The target is a putative phosphatase from Gynuella sunshinyii.

Target sequence: MTINTVLFDLDGTLVDSSIGFILAMNKTLADYDQCPMDDDSIRELISAGARTIIQRAWAEEISREQIEQIRDDYIREYQQYPERGASVYPGLPEWLNRARQHGIKLGVVTNKPECLAKPIIESLELSQYLDVLICPDHVKTVKPDPEGILLAINQLKSDPAQTLYCGDHSKDIAAAAAAGVRSLACGYGFYPREEDFHDWPADYHADNSEHAVNILTQLCNMSD

Starting minibinder: MSEEEEIAELKKEIEEILKNKPGTREIFKEFDQDEKLKELFKKFTREEIVEKVKFMADNLFDL

Computed backbone of the complex, before any changes:
């Protein structure tokens, strides 16, 4: 059945937002007289969370109270400029424009709080393409619970049978399945690297964003 | 409990979650506004809002 509604996770699926995380974390580490971590090391740990990154940065074990304090300083740094260095993954800006021209309904369903998601979306001029934005602010339960996807479908007046959810974590695939929609696993995002994203029970798997664009174009019947 | 009493109690619970987390607290500064909390009470119980704040505070960068 042709897809006419596409919903995206934000970080690691539609937007590479890792630069803001990396810069805020390394600024915080420097404030605590710690050596910076290289960008790829931080990227591999984004899904594990800031507490894990902080613990990794110290040569010896630090207390839970210290981790929470350092994490809070990191949150203060990150929120000042969450859109810093963010970019839409290659191929997707052009695809979004074509999708709008073909009447495809578009949205974001993210576990990122609205106050952090909106600056990213606005700075990248994505607001013109997105018909709906669902954040934790809007639901009782976040992914892998299907509530956010179902809320987006309801607001768009879309049919689940014609809806695709795209995400870069196994919880995104679980949320899609629980919502009764097809899913695209995006292997170019921030999922834990010990996993093989091809093993996730998604309907489709994209190795990179250009591959994702090709799959989306076919599923939405957007032939030139 | 009156709506004003519910709002006051909710603010107290949010403050207790965030009182030693000034960086995290900035994320939730709109929750200082009664009008924002009244909007949330249209959709969520006080307990659900407290759980939402706790969840978001604990998982901001585990997205």
């Amino acid at each position: 059945m042709t897809i006419n509604t596409v919903l995206f996770d934000l970080d690691g699926t539609l937007v590479d937002s890792s630069i803001g995380f990396i810069l805020a974390m390394n600024k915080t580490l420097a404030d605590y007289d710690q050596c910076p971590m290289d960008d790829d090391s931080i990227r591999e740990l984004i899904s594990a969370g800031a507490r894990t990154i902080i613990q990794r940065a110290w040569a010896e074990e630090i207390s839970r109270e210290q981790i929470e304090q350092i994490r809070d300083d990191y949150i203060r740094e990150y929120q000042q400029y969450p859109e810093r260095g963010a970019s839409v993954y290659p191929g997707l800006p052009e695809w979004l424009n074509r999708a709008r021209q073909h009447g495809i309904k578009l949205g974001v369903v993210t576990n990122k709080p609205e106050c952090l998601a909106k600056p990213i979306i606005e700075s990248l001029e994505l607001s013109q393409y997105l018909d709906v934005l669902i954040c934790p602010d809007h639901v009782k339960t976040v992914k892998p619970d299907p509530e956010g996807i179902l809320l987006a479908i309801n607001q768009l007046k879309s049919d689940p049978a014609q809806t695709l959810y795209c995400g870069d974590h196994s919880k995104d695939i679980a949320a899609a399945a629980a919502a009764g929609v097809r899913s695209l696993a995006c292997g170019y995002g921030f999922y834990p690297r010990e996993e093989d994203f091809h093993d996730w029970p998604a309907d489709y798997h994209a190795d990179n964003s250009e591959h994702a664009v090709n799959i989306l174009t076919q599923l939405c019947n957007m032939s030139d | 409990m009156s709506e004003e009493e519910e709002i006051a109690e909710l603010k107290k619970e949010i403050e207790e979650i965030l009182k030693n987390k000034p960086g995290t607290r900035e994320i939730f500064k709109e929750f200082d506004q009664d009008e924002k909390l009244k909007e949330l009470f249209k959709k969520f119980t006080r307990e659900e809002i407290v759980e939402k704040v706790k969840f978001m505070a604990d998982n901001l960068f585990d997205l």

All structures and binding outcomes here are computed predictions, not laboratory measurements.

## Variant 1

Q: Binder Gly23 and Thr24, in helix 2, both hydrogen-bond to target Asp72. What does G23A+T24E do?

A: It is predicted to be damaging, so the starting design stays. Both residues lose their bonds to Asp72, and Ala23 rests against target Ile75 and Arg76. Glu24 forms a salt bridge with target Arg71 but sits near Asp72, which probably repels it.

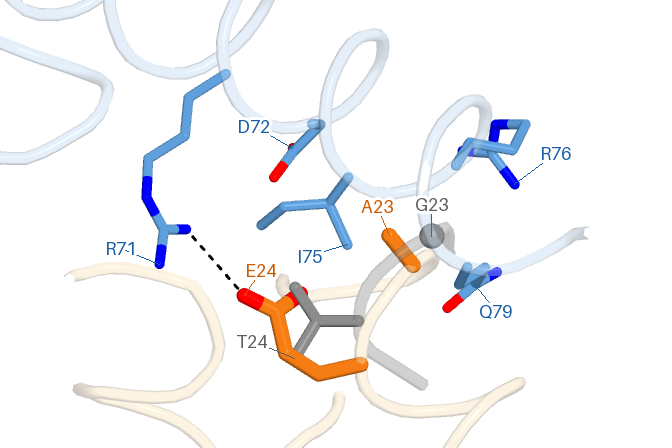
G23A+T24E near target Arg71, Asp72 and Ile75, with old side chains gray, new ones orange and target residues blue. The close-ups each come from a single predicted structure, whose polar contacts are dashed; the text follows the consensus of the predictions, so the two can differ.

## Variant 2

Q: Binder Glu48, in helix 4, pairs with target Lys140, while the tail's Phe61 nestles among target Phe21, Tyr74, Ile75 and Tyr78. How does E48P+F61D fare?

A: The result is a predicted loss. Pro48 only grazes Lys140, and Asp61 reaches target Ala50 and Arg71 while keeping only Tyr74 of its old partners. These polar contacts probably cannot replace a buried ring and the Lys140 salt bridge.

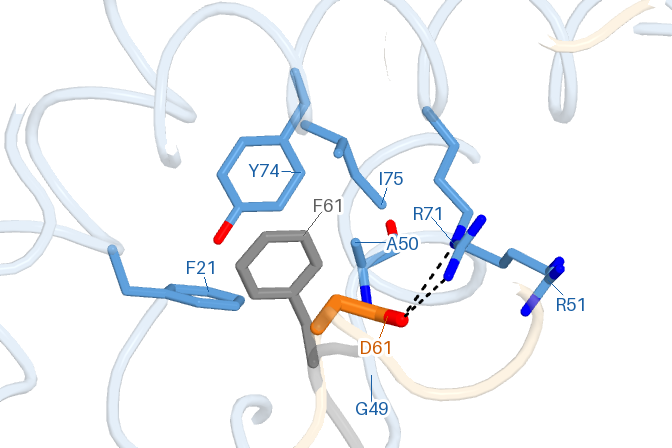
F61D with target Phe21, Ala50, Arg71, Tyr74 and Ile75.

## Variant 3

Q: The binder's loop residue Phe44 lies against target Val139 and Lys140, and binder Glu48 pairs with that lysine. What follows from F44P+E48L?

A: A large loss is predicted, with no reliable bound arrangement. Removing both the ring and the charge may undo the hold on this target loop.

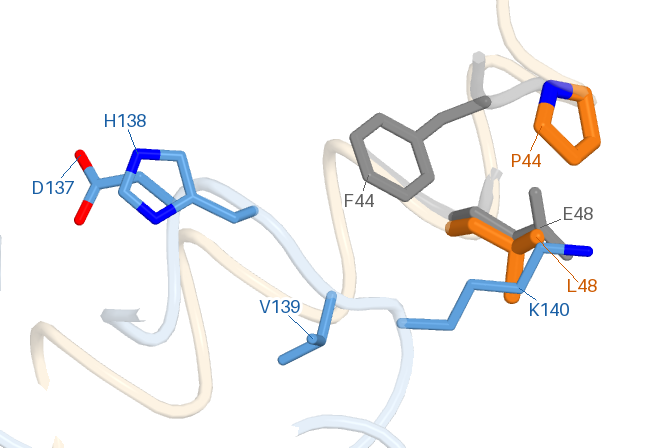
F44P+E48L laid onto the earlier design's pose, beside target Val139 and Lys140.

## Variant 4

Q: Binder Phe31, in helix 2, has no consistent target contact, and Met56, in helix 4, touches target Pro113 and Pro136. What about F31Y+M56Q?

A: It is predicted to be advantageous and becomes the best design so far. Tyr31 still has no steady partner, and Gln56 keeps only Pro136. Elsewhere, binder Lys21 gains a salt bridge to target Glu68, while binder Thr24 releases target Asp72. The contacts do not clearly explain the gain.

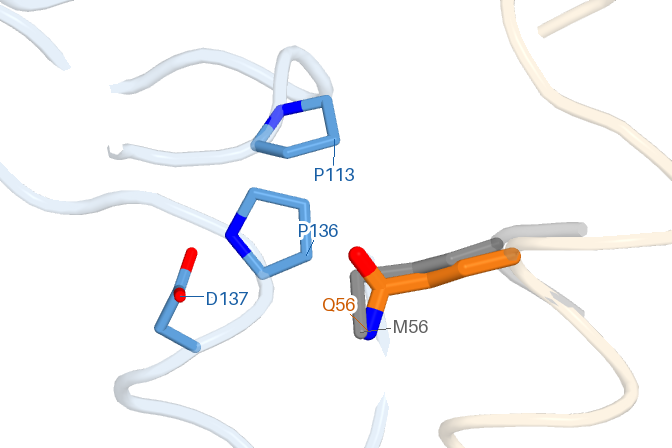
M56Q beside target Pro113, Pro136 and Asp137.

## Variant 5

Q: The binder's loop residue Lys21 pairs with target Glu68, close to Arg51 and Arg71. The backbone of binder Ala57, in helix 4, bonds to Arg71. How does K21Y+A57D compare?

A: It is predicted to be severely damaging, and the binder finds no convincing placement. The lost salt bridge or a poorly accommodated Asp57 could be responsible.

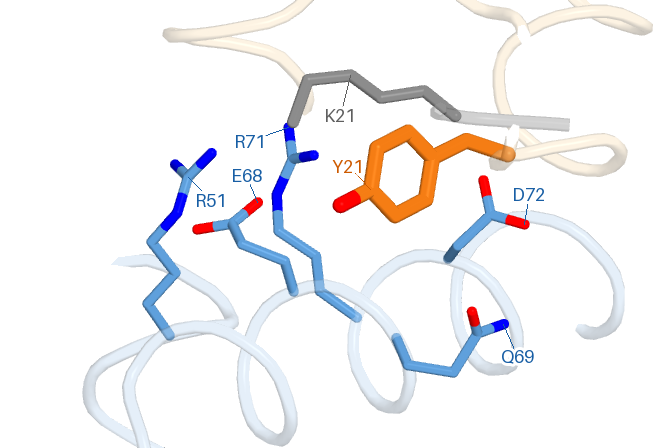
K21Y near target Arg51, Glu68 and Arg71.

## Variant 6

Q: Binder Ala57 bonds to target Arg71. The tail's Asp62 now bonds to the backbone of target Ala50 and pairs with Arg51 and Arg71. What does A57I+D62S do?

A: The pair is predicted to be tolerated, without replacing the best design so far. Ile57 keeps the backbone bond, and Ser62 moves to target Phe21 and Ile46, bonding to the latter's backbone. These contacts, with binder Thr24 regaining target Asp72, may offset the lost salt bridges.

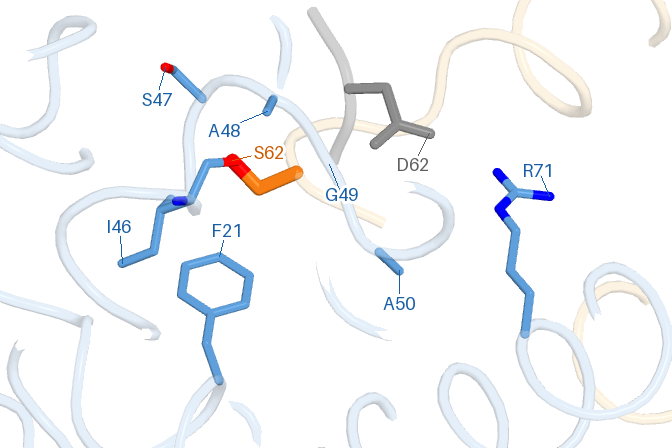
D62S with target Phe21, Ile46, Ala50 and Arg71.

## Variant 7

Q: Binder Asp58, in helix 4, bonds through its backbone to target Arg51 and Arg71, and binder Asp62 pairs with both. What happens when D58E+D62E lengthens these acids?

A: A gain is predicted, and both changes are carried forward. Glu58 adds a salt bridge to Arg51, though it nears target Glu68. Glu62 keeps its salt bridges, fits against target Gly49 and Ala50, and bonds to the backbones of Ala50 and Arg51. The extra reach may help seat the tail, as binder Phe61 also gains a backbone bond to Ala50.

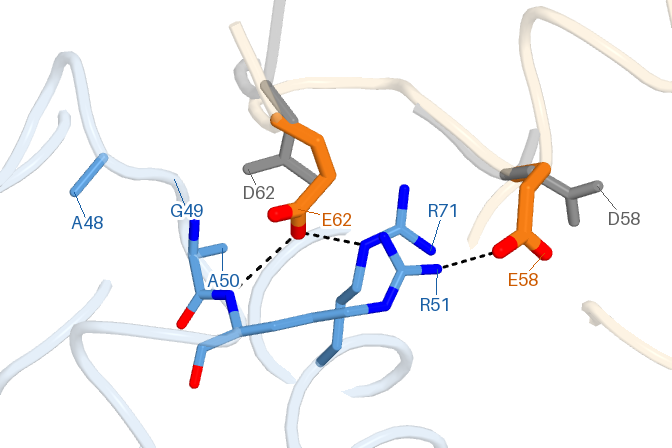
D58E+D62E with target Gly49, Ala50, Arg51 and Arg71.

## Variant 8

Q: Binder Pro22, in helix 2, touches target Asp72, and binder Phe44 covers target His138, Val139 and Lys140. How does P22R+F44Y fare?

A: It brings a large predicted loss. Arg22 bonds to Asp72 through its backbone. Tyr44 bonds to the backbone of Lys140 but leaves His138 and Val139. The hydroxyl may pull the ring out of place, although losing the rigid proline could also matter.

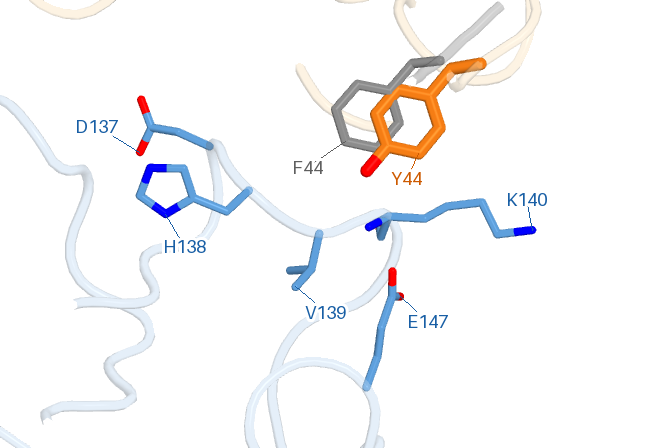
F44Y beside target His138, Val139 and Lys140.

## Variant 9

Q: Binder Phe55, in helix 4, rests on target Val142, and binder Glu62 engages target Gly49, Ala50, Arg51 and Arg71. What follows from F55Q+E62D?

A: This variant is predicted to be damaging. Gln55 finds no lasting partner, and Asp62 has just a backbone bond to target Lys171. Since Asp62 reached the arginines in earlier designs, losing the hydrophobic contact at 55 is a plausible cause.

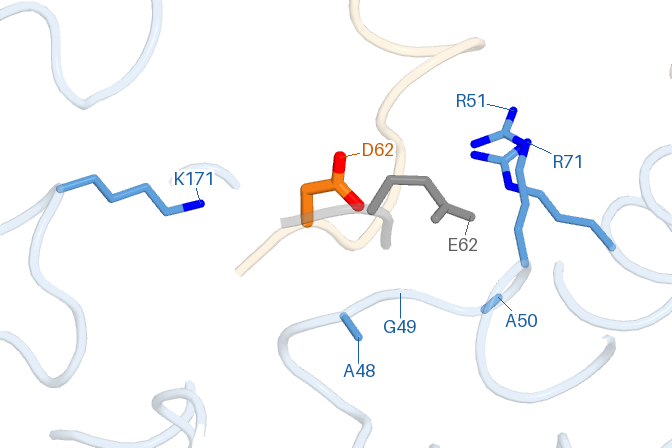
E62D with target Ala50, Arg51, Arg71 and Lys171.

## Variant 10

Q: Binder Pro22 touches target Asp72. Binder Lys52, in helix 4, bonds to the backbones of target Pro136, Asp137 and Val139. What does P22R+K52M do?

A: The prediction is a loss. Met52 lies against target Val139 and Lys140 but lacks the amino group that made those bonds. Arg22 bonds to Asp72 yet approaches the like charge of target Arg76. Either change could contribute.

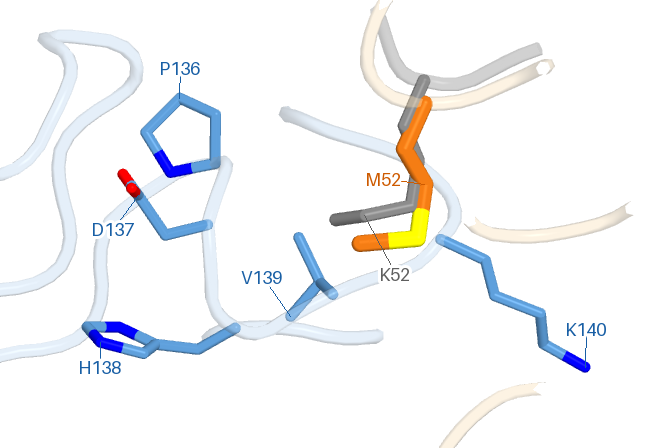
K52M beside target Pro136, Asp137, Val139 and Lys140.

## Variant 11

Q: Binder Ala57 bonds to target Arg71, and binder Glu62 pairs with target Arg51 and Arg71. How does A57G+E62K compare?

A: It is predicted to be damaging. Gly57 keeps the backbone bond, but Lys62 merely brushes target Ser47 and Gly49. A positive charge probably suits the arginine patch poorly, and glycine may also loosen the helix.

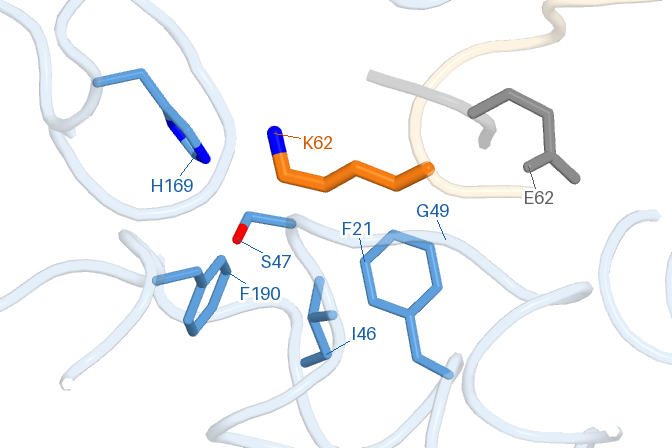
E62K near target Ser47 and Gly49, with the old binder laid onto the new pose.

## Variant 12

Q: Binder Thr24 now touches target Ile75, and the terminal Leu63 bonds through its backbone to target Lys171. What about T24L+L63Q?

A: The pair is predicted to be advantageous and becomes the best design so far. Leu24 keeps Ile75 and makes a backbone bond to target Asp72, while binder Ile27 regains Ile75. Gln63 only skims target Ser47, His169 and Lys171. Better hydrophobic cover of Ile75 is a likely reason, though neither change is tried alone.

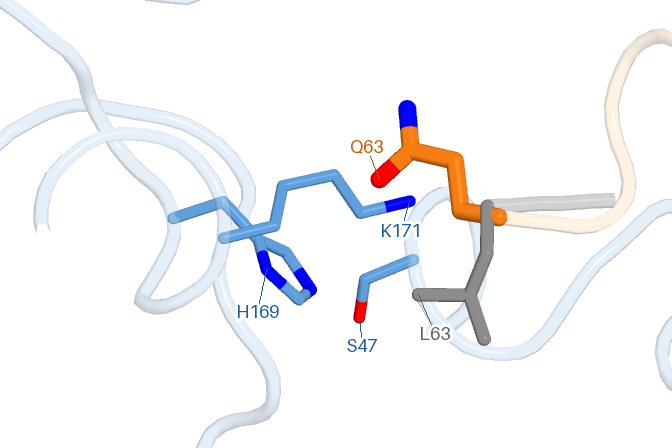
L63Q near target Ser47, His169 and Lys171.

## Variant 13

Q: Binder Gly23 bonds through its backbone to target Asp72, and Leu40, in helix 3, grazes target Asp137. What does G23Q+L40V do?

A: The predicted loss is large. Val40 has no steady contact. Gln23 presses against target Asp72, Ile75 and Arg76, while binder residues 23 and 24 lose their bonds to Asp72. As in variant 1, a side chain at 23 may push helix 2 away.

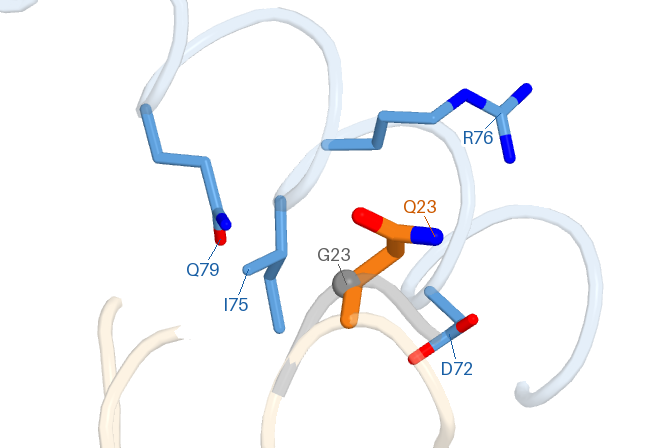
G23Q with target Asp72, Ile75 and Arg76.

## Variant 14

Q: Binder Glu58 now pairs with target Arg51 and Arg64, and binder Glu62 with Arg51 and Arg71. What happens when E58D+E62D shortens both?

A: The changes are predicted to be tolerated but are not adopted. Asp58 retains only a backbone bond to Arg51, whereas Asp62 keeps its salt bridges and hydrogen bonds. The length that helped in variant 7 seems to matter little in this design.

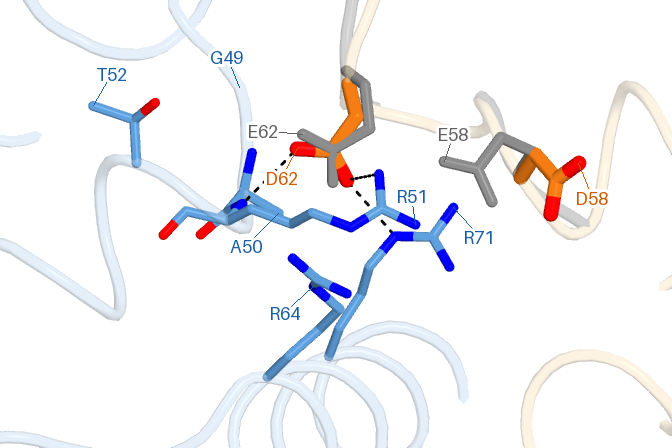
E58D+E62D with target Ala50, Arg51, Arg64 and Arg71.

## Variant 15

Q: Binder Glu58 and Glu62 together pair with target Arg51, Arg64 and Arg71. How does E58Y+E62R fare?

A: A loss is predicted. Tyr58 keeps its backbone bonds and leans on Arg51, while Arg62 sits near that same positive charge and bonds through its backbone to target Lys171. Trading salt bridges for repulsion probably unsettles the tail, since binder Phe61 also loses its bond to target Ala50.

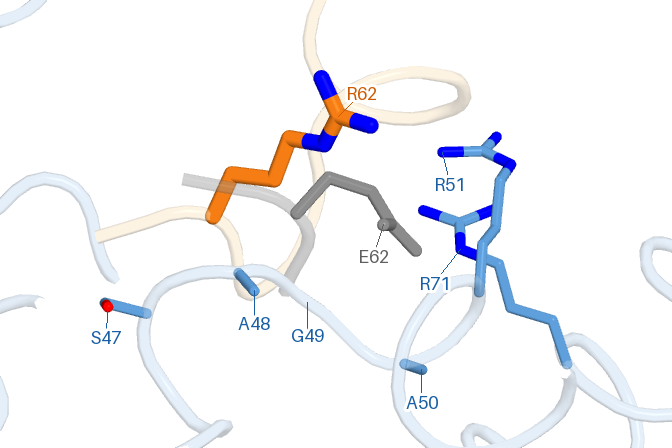
E62R near target Ala50, Arg51 and Arg71.

## Variant 16

Q: Binder Gln56 lightly touches target Arg71, Asn111, Pro113 and Pro136, while binder Glu62 holds target Arg51 and Arg71. What follows from Q56K+E62N?

A: It is predicted to be highly damaging. Lys56 meets Pro113 and pairs with target Asp137, but Asn62 only brushes target Ser47, Ala48, Gly49 and Lys171. Unlike Ser62 earlier, it finds no firm substitute for the salt bridges, which may explain the loss. Lys56 could share the blame.

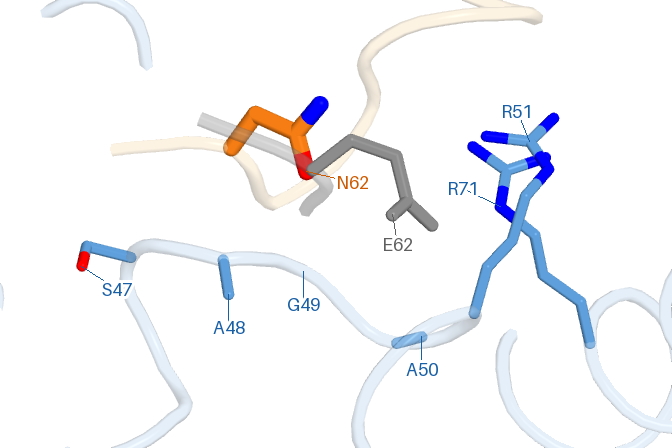
E62N near target Ser47, Gly49, Arg51 and Arg71.

## Variant 17

Q: Binder Gln56 skims target Pro113 and Pro136, and binder Glu62 pairs with target Arg51 and Arg71. What does Q56M+E62D do?

A: The prediction is essentially unchanged, and the best design so far stays. Met56 settles against both prolines, and Asp62 preserves the salt bridges. Either acid seems to serve at 62, and glutamine shows no clear advantage at 56.

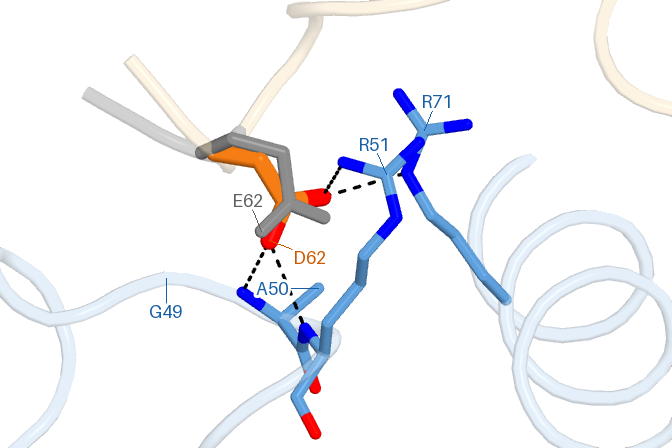
E62D with target Gly49, Ala50, Arg51 and Arg71.

## Variant 18

Q: Binder Lys52 bonds to the backbones of target Pro136 and Val139. The tail's Leu60 touches target Ile75 and Pro113 and bonds to Arg71 through its backbone. How does K52A+L60E compare?

A: It gives a large predicted loss, with no dependable docked structure. Alanine cannot make the lysine's bonds, and glutamate would put a charge against hydrophobic surface, so two anchors probably fail together.

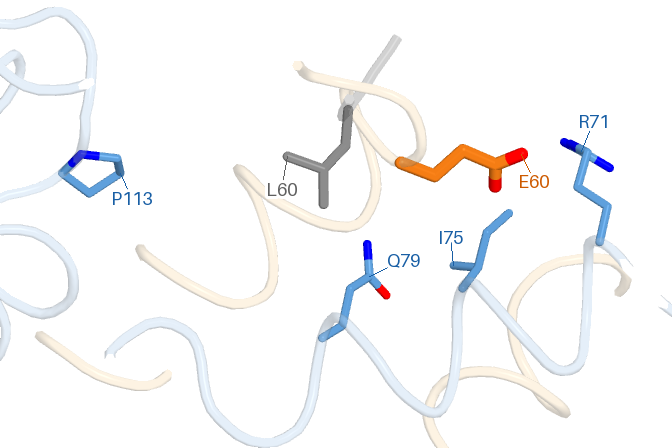
L60E with target Arg71, Ile75 and Pro113.

## What the predictions favor

The best design overall is variant 12, which carries T24L+F31Y+M56Q+D58E+D62E+L63Q. It shows a large predicted gain over the start, with a confidently modelled interface.

Final sequence: MSEEEEIAELKKEIEEILKNKPGLREIFKEYDQDEKLKELFKKFTREEIVEKVKFQAENLFEQ

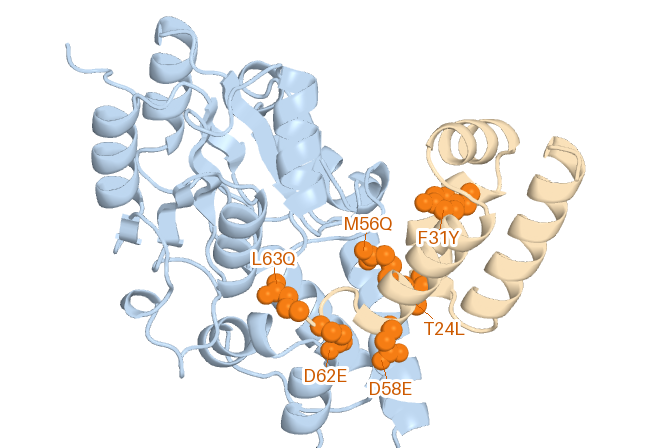
The final complex, with the target pale blue, the binder pale orange and side chains that differ from the start as orange spheres.

Because changes came in pairs, each position's role is an inference. The predictions favor hydrophobic binder residues around target Ile75: Leu24, Ile27, Leu60 and Phe61, whose ring also meets target Phe21, Tyr74, Tyr78 and Leu116. They favor glycine at binder position 23, where the backbone approaches target Asp72, and keeping Pro22.

At target Arg51 and Arg71, they favor acids at binder positions 58 and 62, with glutamate and aspartate comparable in the final design. Serine at 62 is tolerated in one pairing. Along the target stretch from Pro136 to Val142, they favor binder Phe44 and Phe55 for packing, Glu48 for its salt bridge to target Lys140, and Lys52 for bonds to the target backbone. Binder position 56 accepts glutamine or methionine.

The predictions argue against any side chain at binder position 23, acids at 24, 57, 60 or 61, a positive charge or asparagine at 62, and giving up the hydrogen bonds of Lys52.